Nanobody variants against a Streptomycetaceae anti-sigma factor antagonist

The target was an anti-sigma factor antagonist from Streptomycetaceae: MFSDTDSITLTDVVQTQGCAMLRVAGKLDVSTEQQLQEHAGTLVDAGHHHLVLDLTALAFCDSRGLNCLLSLNWLCQRFNGELLLAAVGNRVLQMLALTGTQHVFRCYPTPGAALAAVPPEHRPVWPPTG

The starting nanobody, numbered sequentially along its chain, was: QVQLQESGGGLVQAGGSLRLSCTTSGFTFGTYSISWFRQAPGEEREFVGAIYLGVSLIDYADSVKGRFTISRDNAKNTFYLQMNSLKTEDTAVYYCAKSRYWPGDGAIEYIDYWGQGTQVTVSS

In silico complex, binder last:
């Protein structure tokens, strides 16, 4: 059975009371943005106000995907948290630069670097043991 | 086709109350905010408040906080703006708006659809 290549895969990697890391793989566009928005919104509403997105495997992000990221950034800030982007690929970085939004986001070269920026009281153990 | 229809506007004396309705059709799925804006003559549209769907959050502009309340009916197709202790400066055309995102206060660029507006006039 073949997987749909026009999809997004969301993986909960680690959580604390105030932080969650979510791995985002595939494409972030009009056909997939709602899945990310619903999942991440549930995490923020549950108290994970520092949201780290591991974008290592995010291959594509268009203007609709950007709007989703901006929306999540606002939501985290509204709850006195932060959206943190880890391992943003060059293609996505170019899109952020072209749209003039690179200054809006806190970008980190690795998931570990992004988690280190989370306040200590919310910071998960990283890397996970086992 | 997406439609938003405001109703409930009218003339009221200062200190009075009105309840505005925003009836939405065929798009509660994929909607992440329902917002109210207002526009007085010669002014820009001003954020009044929003109910954010998918999260437990309702926001109000400072100028209306404590006087206005946003709610949703059980069928989830109609949203209300209850306006109490009305002031003459509340006089405006009131619009409801919808977005597939959680726009921050007054982030008009996130709005996908606007209603036609309903006039509220508060007399002294």
């Amino acid at each position: 059975m073949f997987s749909d290549t026009d999809s997004i895969t969301l993986t909960d990697v680690v959580q604390t009371q105030g932080c969650a890391m979510l791995r985002v793989a595939g494409k972030l566009d009009v056909s997939t943005e709602q899945q990310l928005q619903e999942h991440a919104g549930t995490l923020v509403d549950a108290g994970h106000h520092h949201l780290v997105l591991d974008l290592t495997a995010l291959a594509f992000c268009d203007s609709r995907g950007l709007n989703c990221l901006l929306s999540l950034n606002w939501l985290c800030q509204r709850f006195n948290g932060e959206l943190l982007l880890a391992a943003v690929g060059n293609r996505v970085l170019q899109m952020l630069a072209l749209t003039g939004t690179q200054h809006v986001f806190r970008c980190y070269p690795t998931p570990g670097a992004a988690l280190a920026a989370v306040p200590p009281e919310h910071r998960p153990v990283w890397p996970p043991t086992g | 086709q997406v439609q938003l229809q405001e109703s409930g506007g009218g003339l009221v004396q200062a200190g009075g109350s009105l309840r505005l309705s925003c009836t939405t059709s065929g798009f509660t799925f994929g909607t992440y905010s329902i917002s109210w804006f207002r526009q007085a003559p010669g002014e820009e549209r001003e954020f009044v408040g929003a109910i954010y769907l998918g999260v437990s959050l309702i926001d109000y502009a400072d100028s209306v906080k404590g006087r206005f309340t946003i709610s949703r009916d059980n069928a989830k197709n109609t949203f209300y703006l209850q306006m109490n202790s009305l002031k003459t400066e509340d006089t405006a055309v009131y619009y409801c708006a919808k977005s597939r995102y959680w726009p921050g206060d007054g982030a008009i660029e996130y709005i996908d659809y606007w209603g036609q507006g309903t006039q509220v006039t508060v007399s002294s």

All structures and binding effects described here were computed, not measured.

Y32L with Y101I was predicted to be severely damaging relative to the starting design, which remained the template, the best design so far. The binder's Tyr101, in CDR3, had hydrogen-bonded to the target's Glu33 and Arg64 backbone and rested against Asn67, Cys68 and Ser71, whereas Tyr32 only grazed target Gln37. The variant had no reliable binding pose, possibly because an isoleucine side chain cannot form hydrogen bonds.

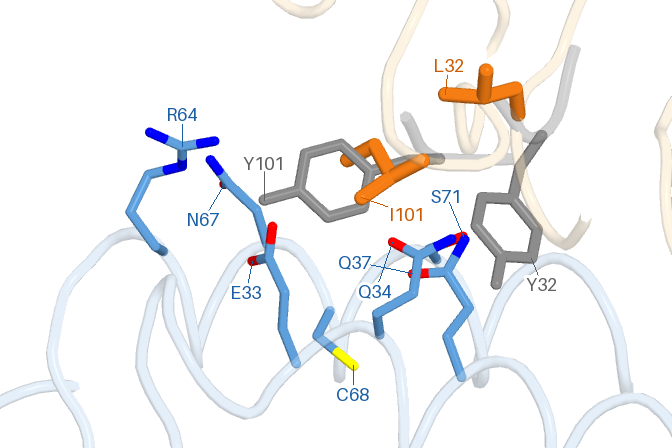
Y101I and Y32L, with old side chains in gray, new ones in orange, and target residues including Glu33, Gln37 and Arg64 in blue. Throughout, dashed lines are the polar contacts of just the one model drawn; the description keeps to bonds found in a majority of the models.

L53I with D105P was far superior by the score and became the template. Binder position 53 made no lasting target contact with either residue. In CDR3, however, Pro105 settled against the target's Trp74, which Asp105 had only brushed, and the binder's Arg100 gained contact with target Arg64. A nonpolar ring probably suited the tryptophan better than a carboxylate, although neither change was tested alone.

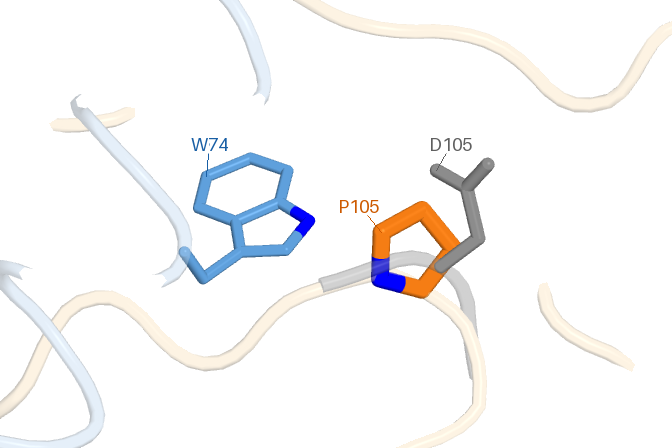
D105P beside the target's Trp74.

Combining Y101A and D112G gave a variant predicted to be highly damaging. The binder's Ala101 lacked the tyrosine's hydrogen bonds and its packing against target Glu33, Asn67 and Cys68, while Gly112 gave up only a faint contact with target Arg64. A methyl group was probably too short and too nonpolar for the site at 101.

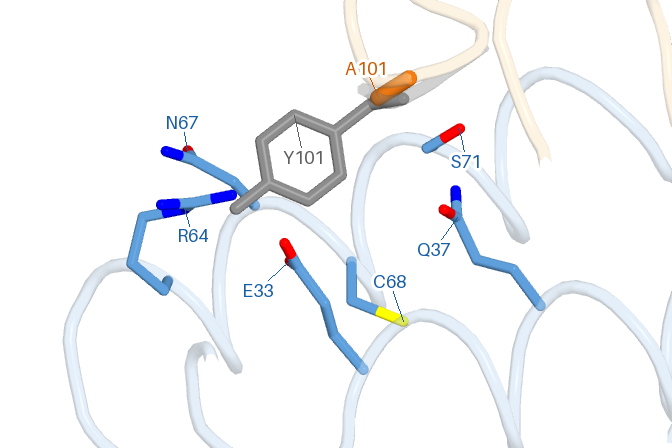
Y101A among target residues including Glu33, Gln37 and Ser71.

G54Y with W102L was far inferior by the score. The binder's Trp102 had spanned target Gln37, Gly41, Leu72 and Leu75, with a backbone hydrogen bond to Ser71; the smaller leucine lay against Ser71 and Trp74 instead. Binder Tyr54 reached target Gln34, Gln37 and Glu38, but the binder's Thr31 lost its hydrogen bonds there, suggesting that the nanobody had shifted.

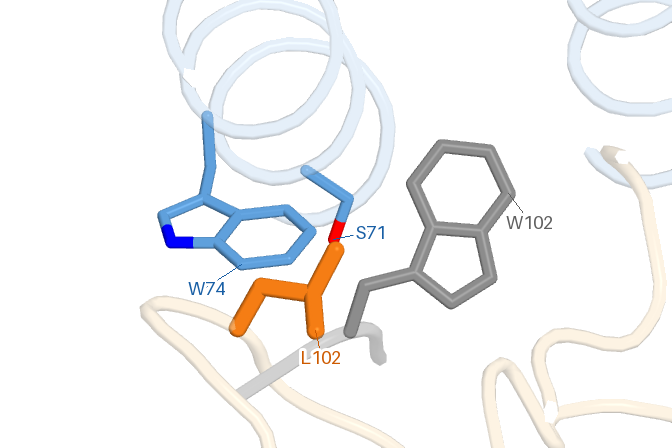
W102L near target Ser71 and Trp74, with the old binder superimposed on the new pose.

Paired with R100F, G54Y was again predicted to be very damaging. Binder Tyr54 touched target Glu38. Binder Phe100 kept a backbone hydrogen bond to target Gln37 but lost the arginine's salt bridge to Glu33, backbone bond to Gln34 and contact with Arg64. An uncharged ring presumably made a poor partner for the glutamate.

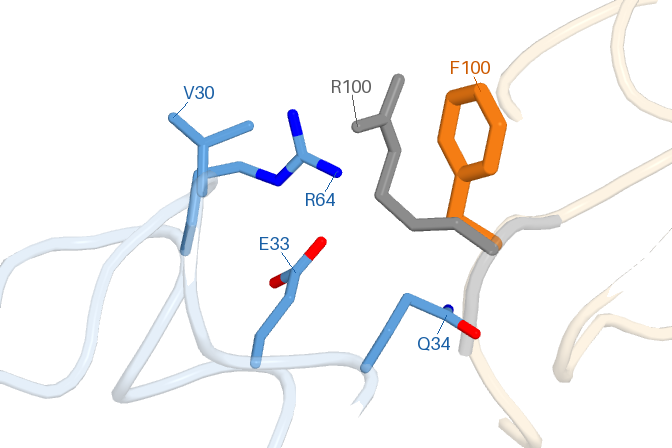
R100F with target Val30, Glu33, Gln34 and Arg64.

The variant carrying D59T and Y110H was much inferior by the score. In the binder's CDR2, Asp59 had formed a salt bridge with target Arg78, whereas neutral Thr59 leaned on Trp74. Binder His110 retained the tyrosine's contact with target Asn67 but not with Leu70. Either the lost charge pair or the smaller ring could have contributed.

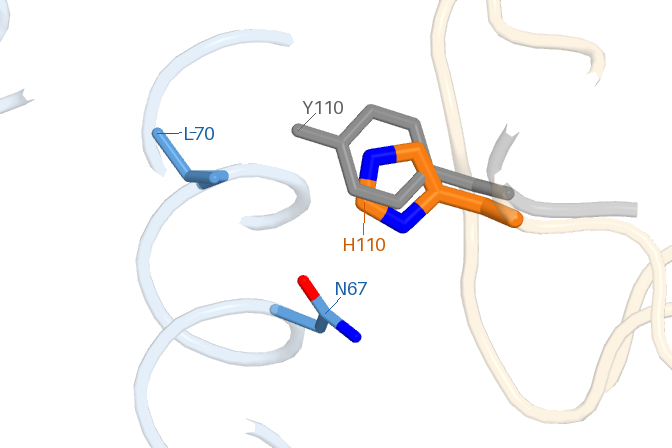
Y110H next to target Asn67 and Leu70.

S56V with D112Q was predicted to be damaging, though less so than the preceding pair. The binder's Ser56 had hydrogen-bonded to target Asp45 through both backbone and hydroxyl. Valine kept the backbone bond but set a nonpolar group against the carboxylate, probably a poor exchange. Binder Gln112 lost the aspartate's marginal contact with target Arg64.

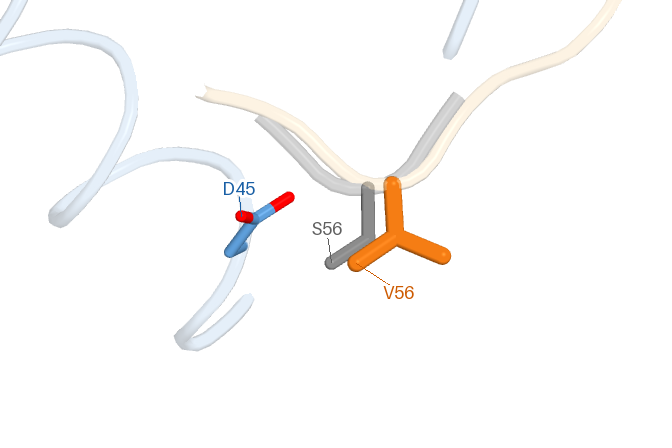
S56V beside the target's Asp45.

L57E with Y110F proved far inferior by the score, and no dependable pose emerged. The binder's Leu57 had nestled against target Trp74, Arg78 and Phe79, a largely nonpolar surface likely to disfavor glutamate despite the arginine. Binder Tyr110, which had lain against target Asn67 and Leu70, lost only its hydroxyl.

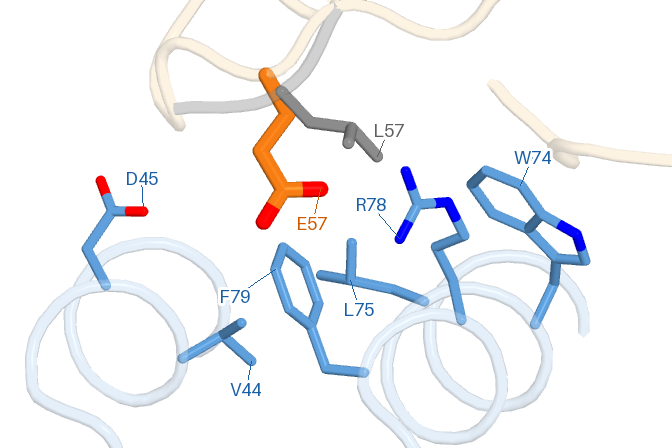
L57E near target Trp74, Arg78 and Phe79, with the variant superimposed on the earlier pose.

Together, G54S and V55R were predicted to be strongly damaging. In the template, binder Gly54 skimmed target Gly41 and Thr42, and binder Val55 fitted against Gly41 and Leu75. The variant could not be placed with confidence, perhaps because this close approach to a helix left little room for larger, more polar side chains.

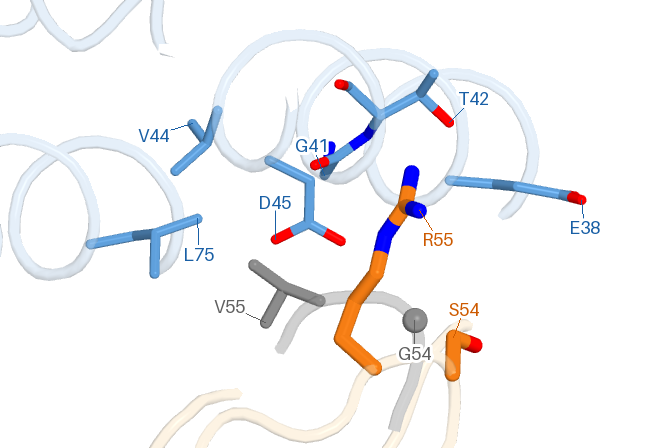
V55R and G54S overlaid on the earlier pose, near target Gly41, Thr42 and Leu75.

T31Q with Y101F was greatly inferior by the score and gave no trustworthy pose. In CDR1, the binder's Thr31 had hydrogen-bonded to target Gln34 and Gln37, an arrangement that a longer glutamine might not reproduce. Phenylalanine at binder position 101 preserved the ring but removed the hydroxyl that could bond to target Glu33 and Arg64.

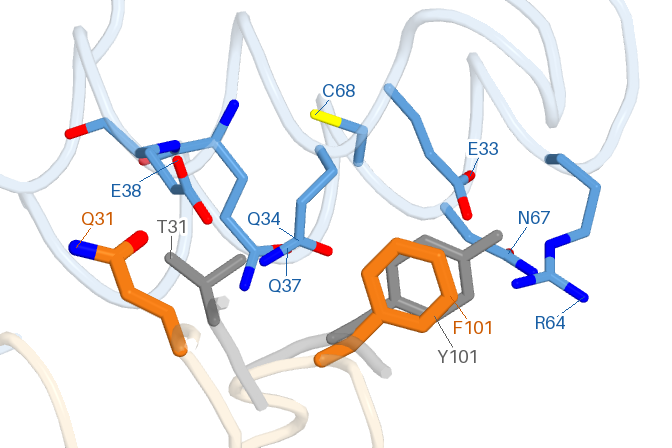
Y101F and T31Q with target residues including Glu33, Gln34, Gln37 and Arg64.

The changes G54N and P105M were jointly predicted to be very damaging. Binder Met105 still lay against target Trp74, and binder Asn54 made only glancing contact with target Glu38 and Thr42. The binder's Thr31, however, lost its side-chain hydrogen bonds to target Gln34 and Gln37, so added bulk at 54 may have disturbed the neighboring loop.

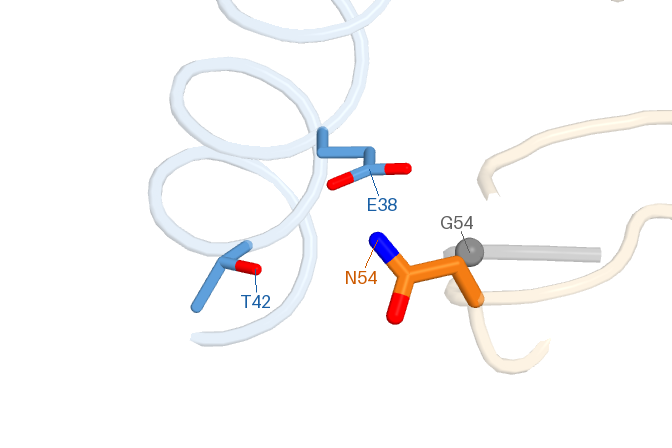
G54N near target Glu38 and Thr42.

By the score, G54S with S56L was far inferior, and its pose was uncertain. Leucine removed the binder hydroxyl that had bonded to target Asp45, while serine added a side chain where glycine had approached target Gly41. Every replacement of the binder's Gly54 had fared badly, though always alongside another change.

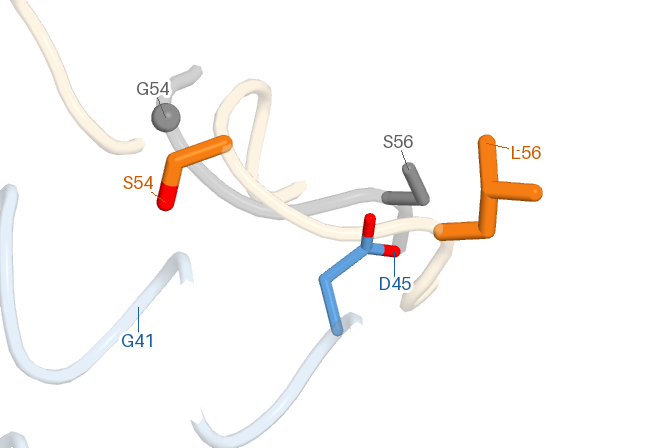
G54S and S56L with target Gly41 and Asp45.

F29L with Y101N was predicted to be advantageous, and both changes passed into the template. Binder Leu29 touched target Gln34 as phenylalanine had. Binder Asn101 gave up packing against target Glu33 and Cys68 but hydrogen-bonded to Glu33, Gln37 and Arg64, and the binder's Arg100 gained a bond to the backbone of target Val30. A compact amide, both donor and acceptor, seemed to suit this polar site, although its share of the gain was not isolated.

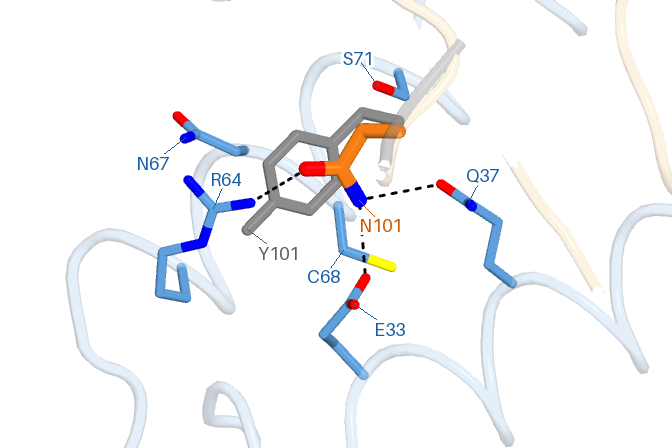
Y101N among target residues including Glu33, Gln37, Arg64 and Asn67.

N101H with D112Q was far inferior to this new template by the score. Binder His101 kept the hydrogen bond to target Glu33 and packed much as tyrosine had, but lacked the bonds to Gln37 and Arg64. Gln112 also lost the salt bridge that the binder's Asp112 now made with target Arg64. Extra packing apparently did not compensate for the missing polar contacts.

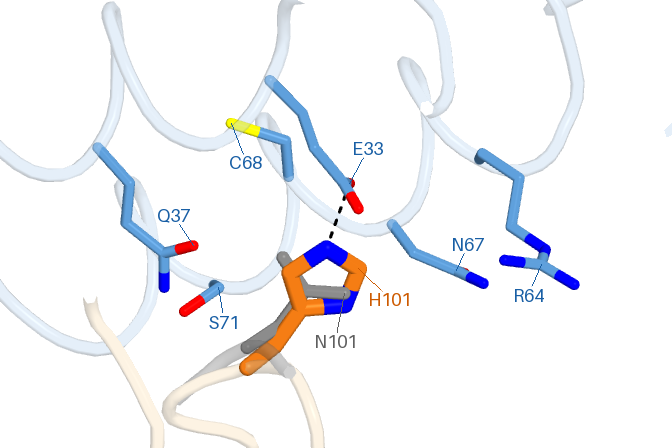
N101H with target residues including Glu33, Asn67 and Cys68.

P103A with Y110H was predicted to be tolerated, ranking about level with the template, which was retained. Binder Ala103 lost proline's slight contact with target Ser71, and binder His110 left target Leu70 and scarcely reached Asn67. The binder's Asp112 salt bridge and Trp102 backbone bond also disappeared, and the contacts did not explain why these losses cost so little. The result hinted that D59T had been the costlier partner of Y110H earlier, although the templates differed.

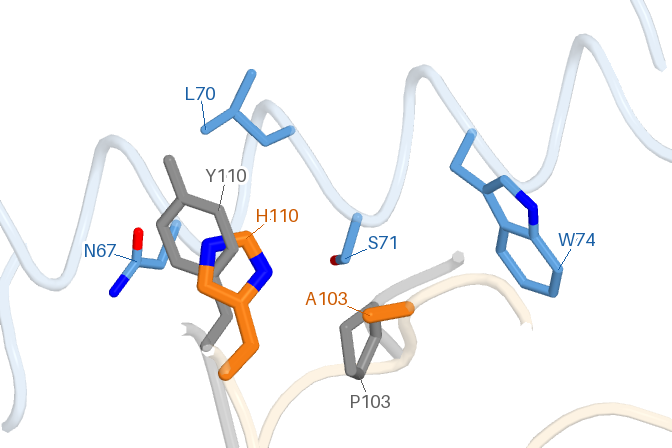
Y110H and P103A with target Asn67, Leu70, Ser71 and Trp74.

S56N with D59Q was predicted to be severely damaging and left no reliable pose. Both new side chains were polar, but asparagine may have missed the geometry with which binder Ser56 engaged target Asp45, and glutamine lacked the charge that paired binder Asp59 with target Arg78.

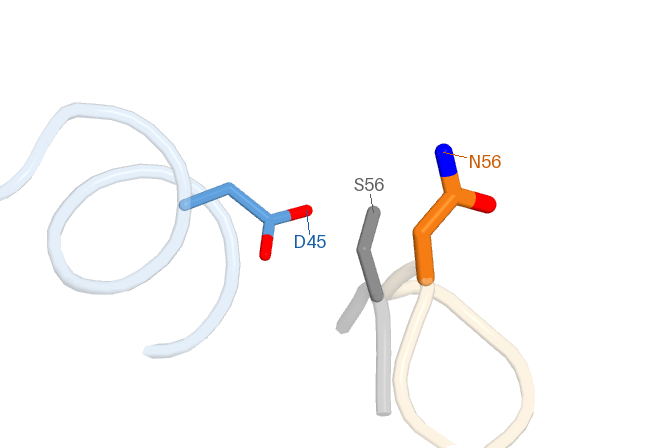
S56N beside target Asp45, with the variant superimposed on the earlier pose.

The best design carried F29L, L53I, Y101N and D105P, had a confidently modelled interface, and was far superior to the start by the score: QVQLQESGGGLVQAGGSLRLSCTTSGFTLGTYSISWFRQAPGEEREFVGAIYIGVSLIDYADSVKGRFTISRDNAKNTFYLQMNSLKTEDTAVYYCAKSRNWPGPGAIEYIDYWGQGTQVTVSS

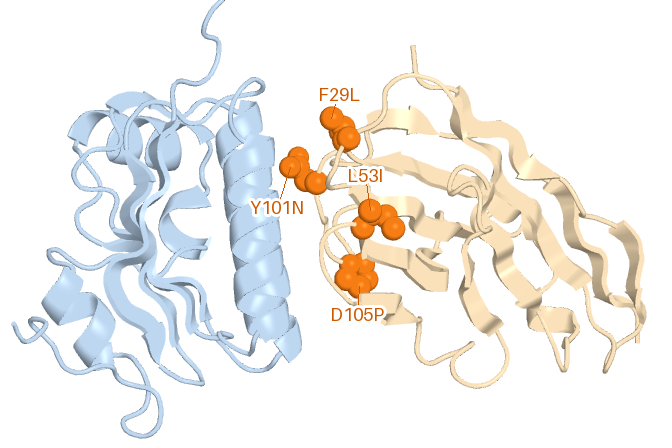
The whole final complex, with the target in pale blue, the binder in pale orange and side chains that differ from the start as orange spheres.

The predictions favored a binder that covered the nonpolar parts of the target's helices and matched the polar groups around them. The nonpolar cover came from a large aromatic, Trp102, against target Gly41, Leu72 and Leu75, a compact Val55 beside it, and Tyr52, Leu57 and Pro105 around target Trp74. On the polar side, the binder's Thr31 bonded to target Gln34 and Gln37, its Ser56 hydroxyl to Asp45, its acidic Asp59 to Arg78 and its basic Arg100 to Glu33. Binder position 101 did best with a side chain that hydrogen-bonded to both Glu33 and Arg64 of the target, with asparagine also reaching Gln37. The contacts of binder Pro103, Tyr110 and Asp112 appeared less critical.

The predictions argued against enlarging binder Gly54, placing charges at 55 or 57, shrinking Trp102, neutralizing Asp59 or Arg100, removing the hydroxyls at 31 or 56, and making 101 nonpolar. Because every variant carried two changes, each of these single-position preferences remained an inference.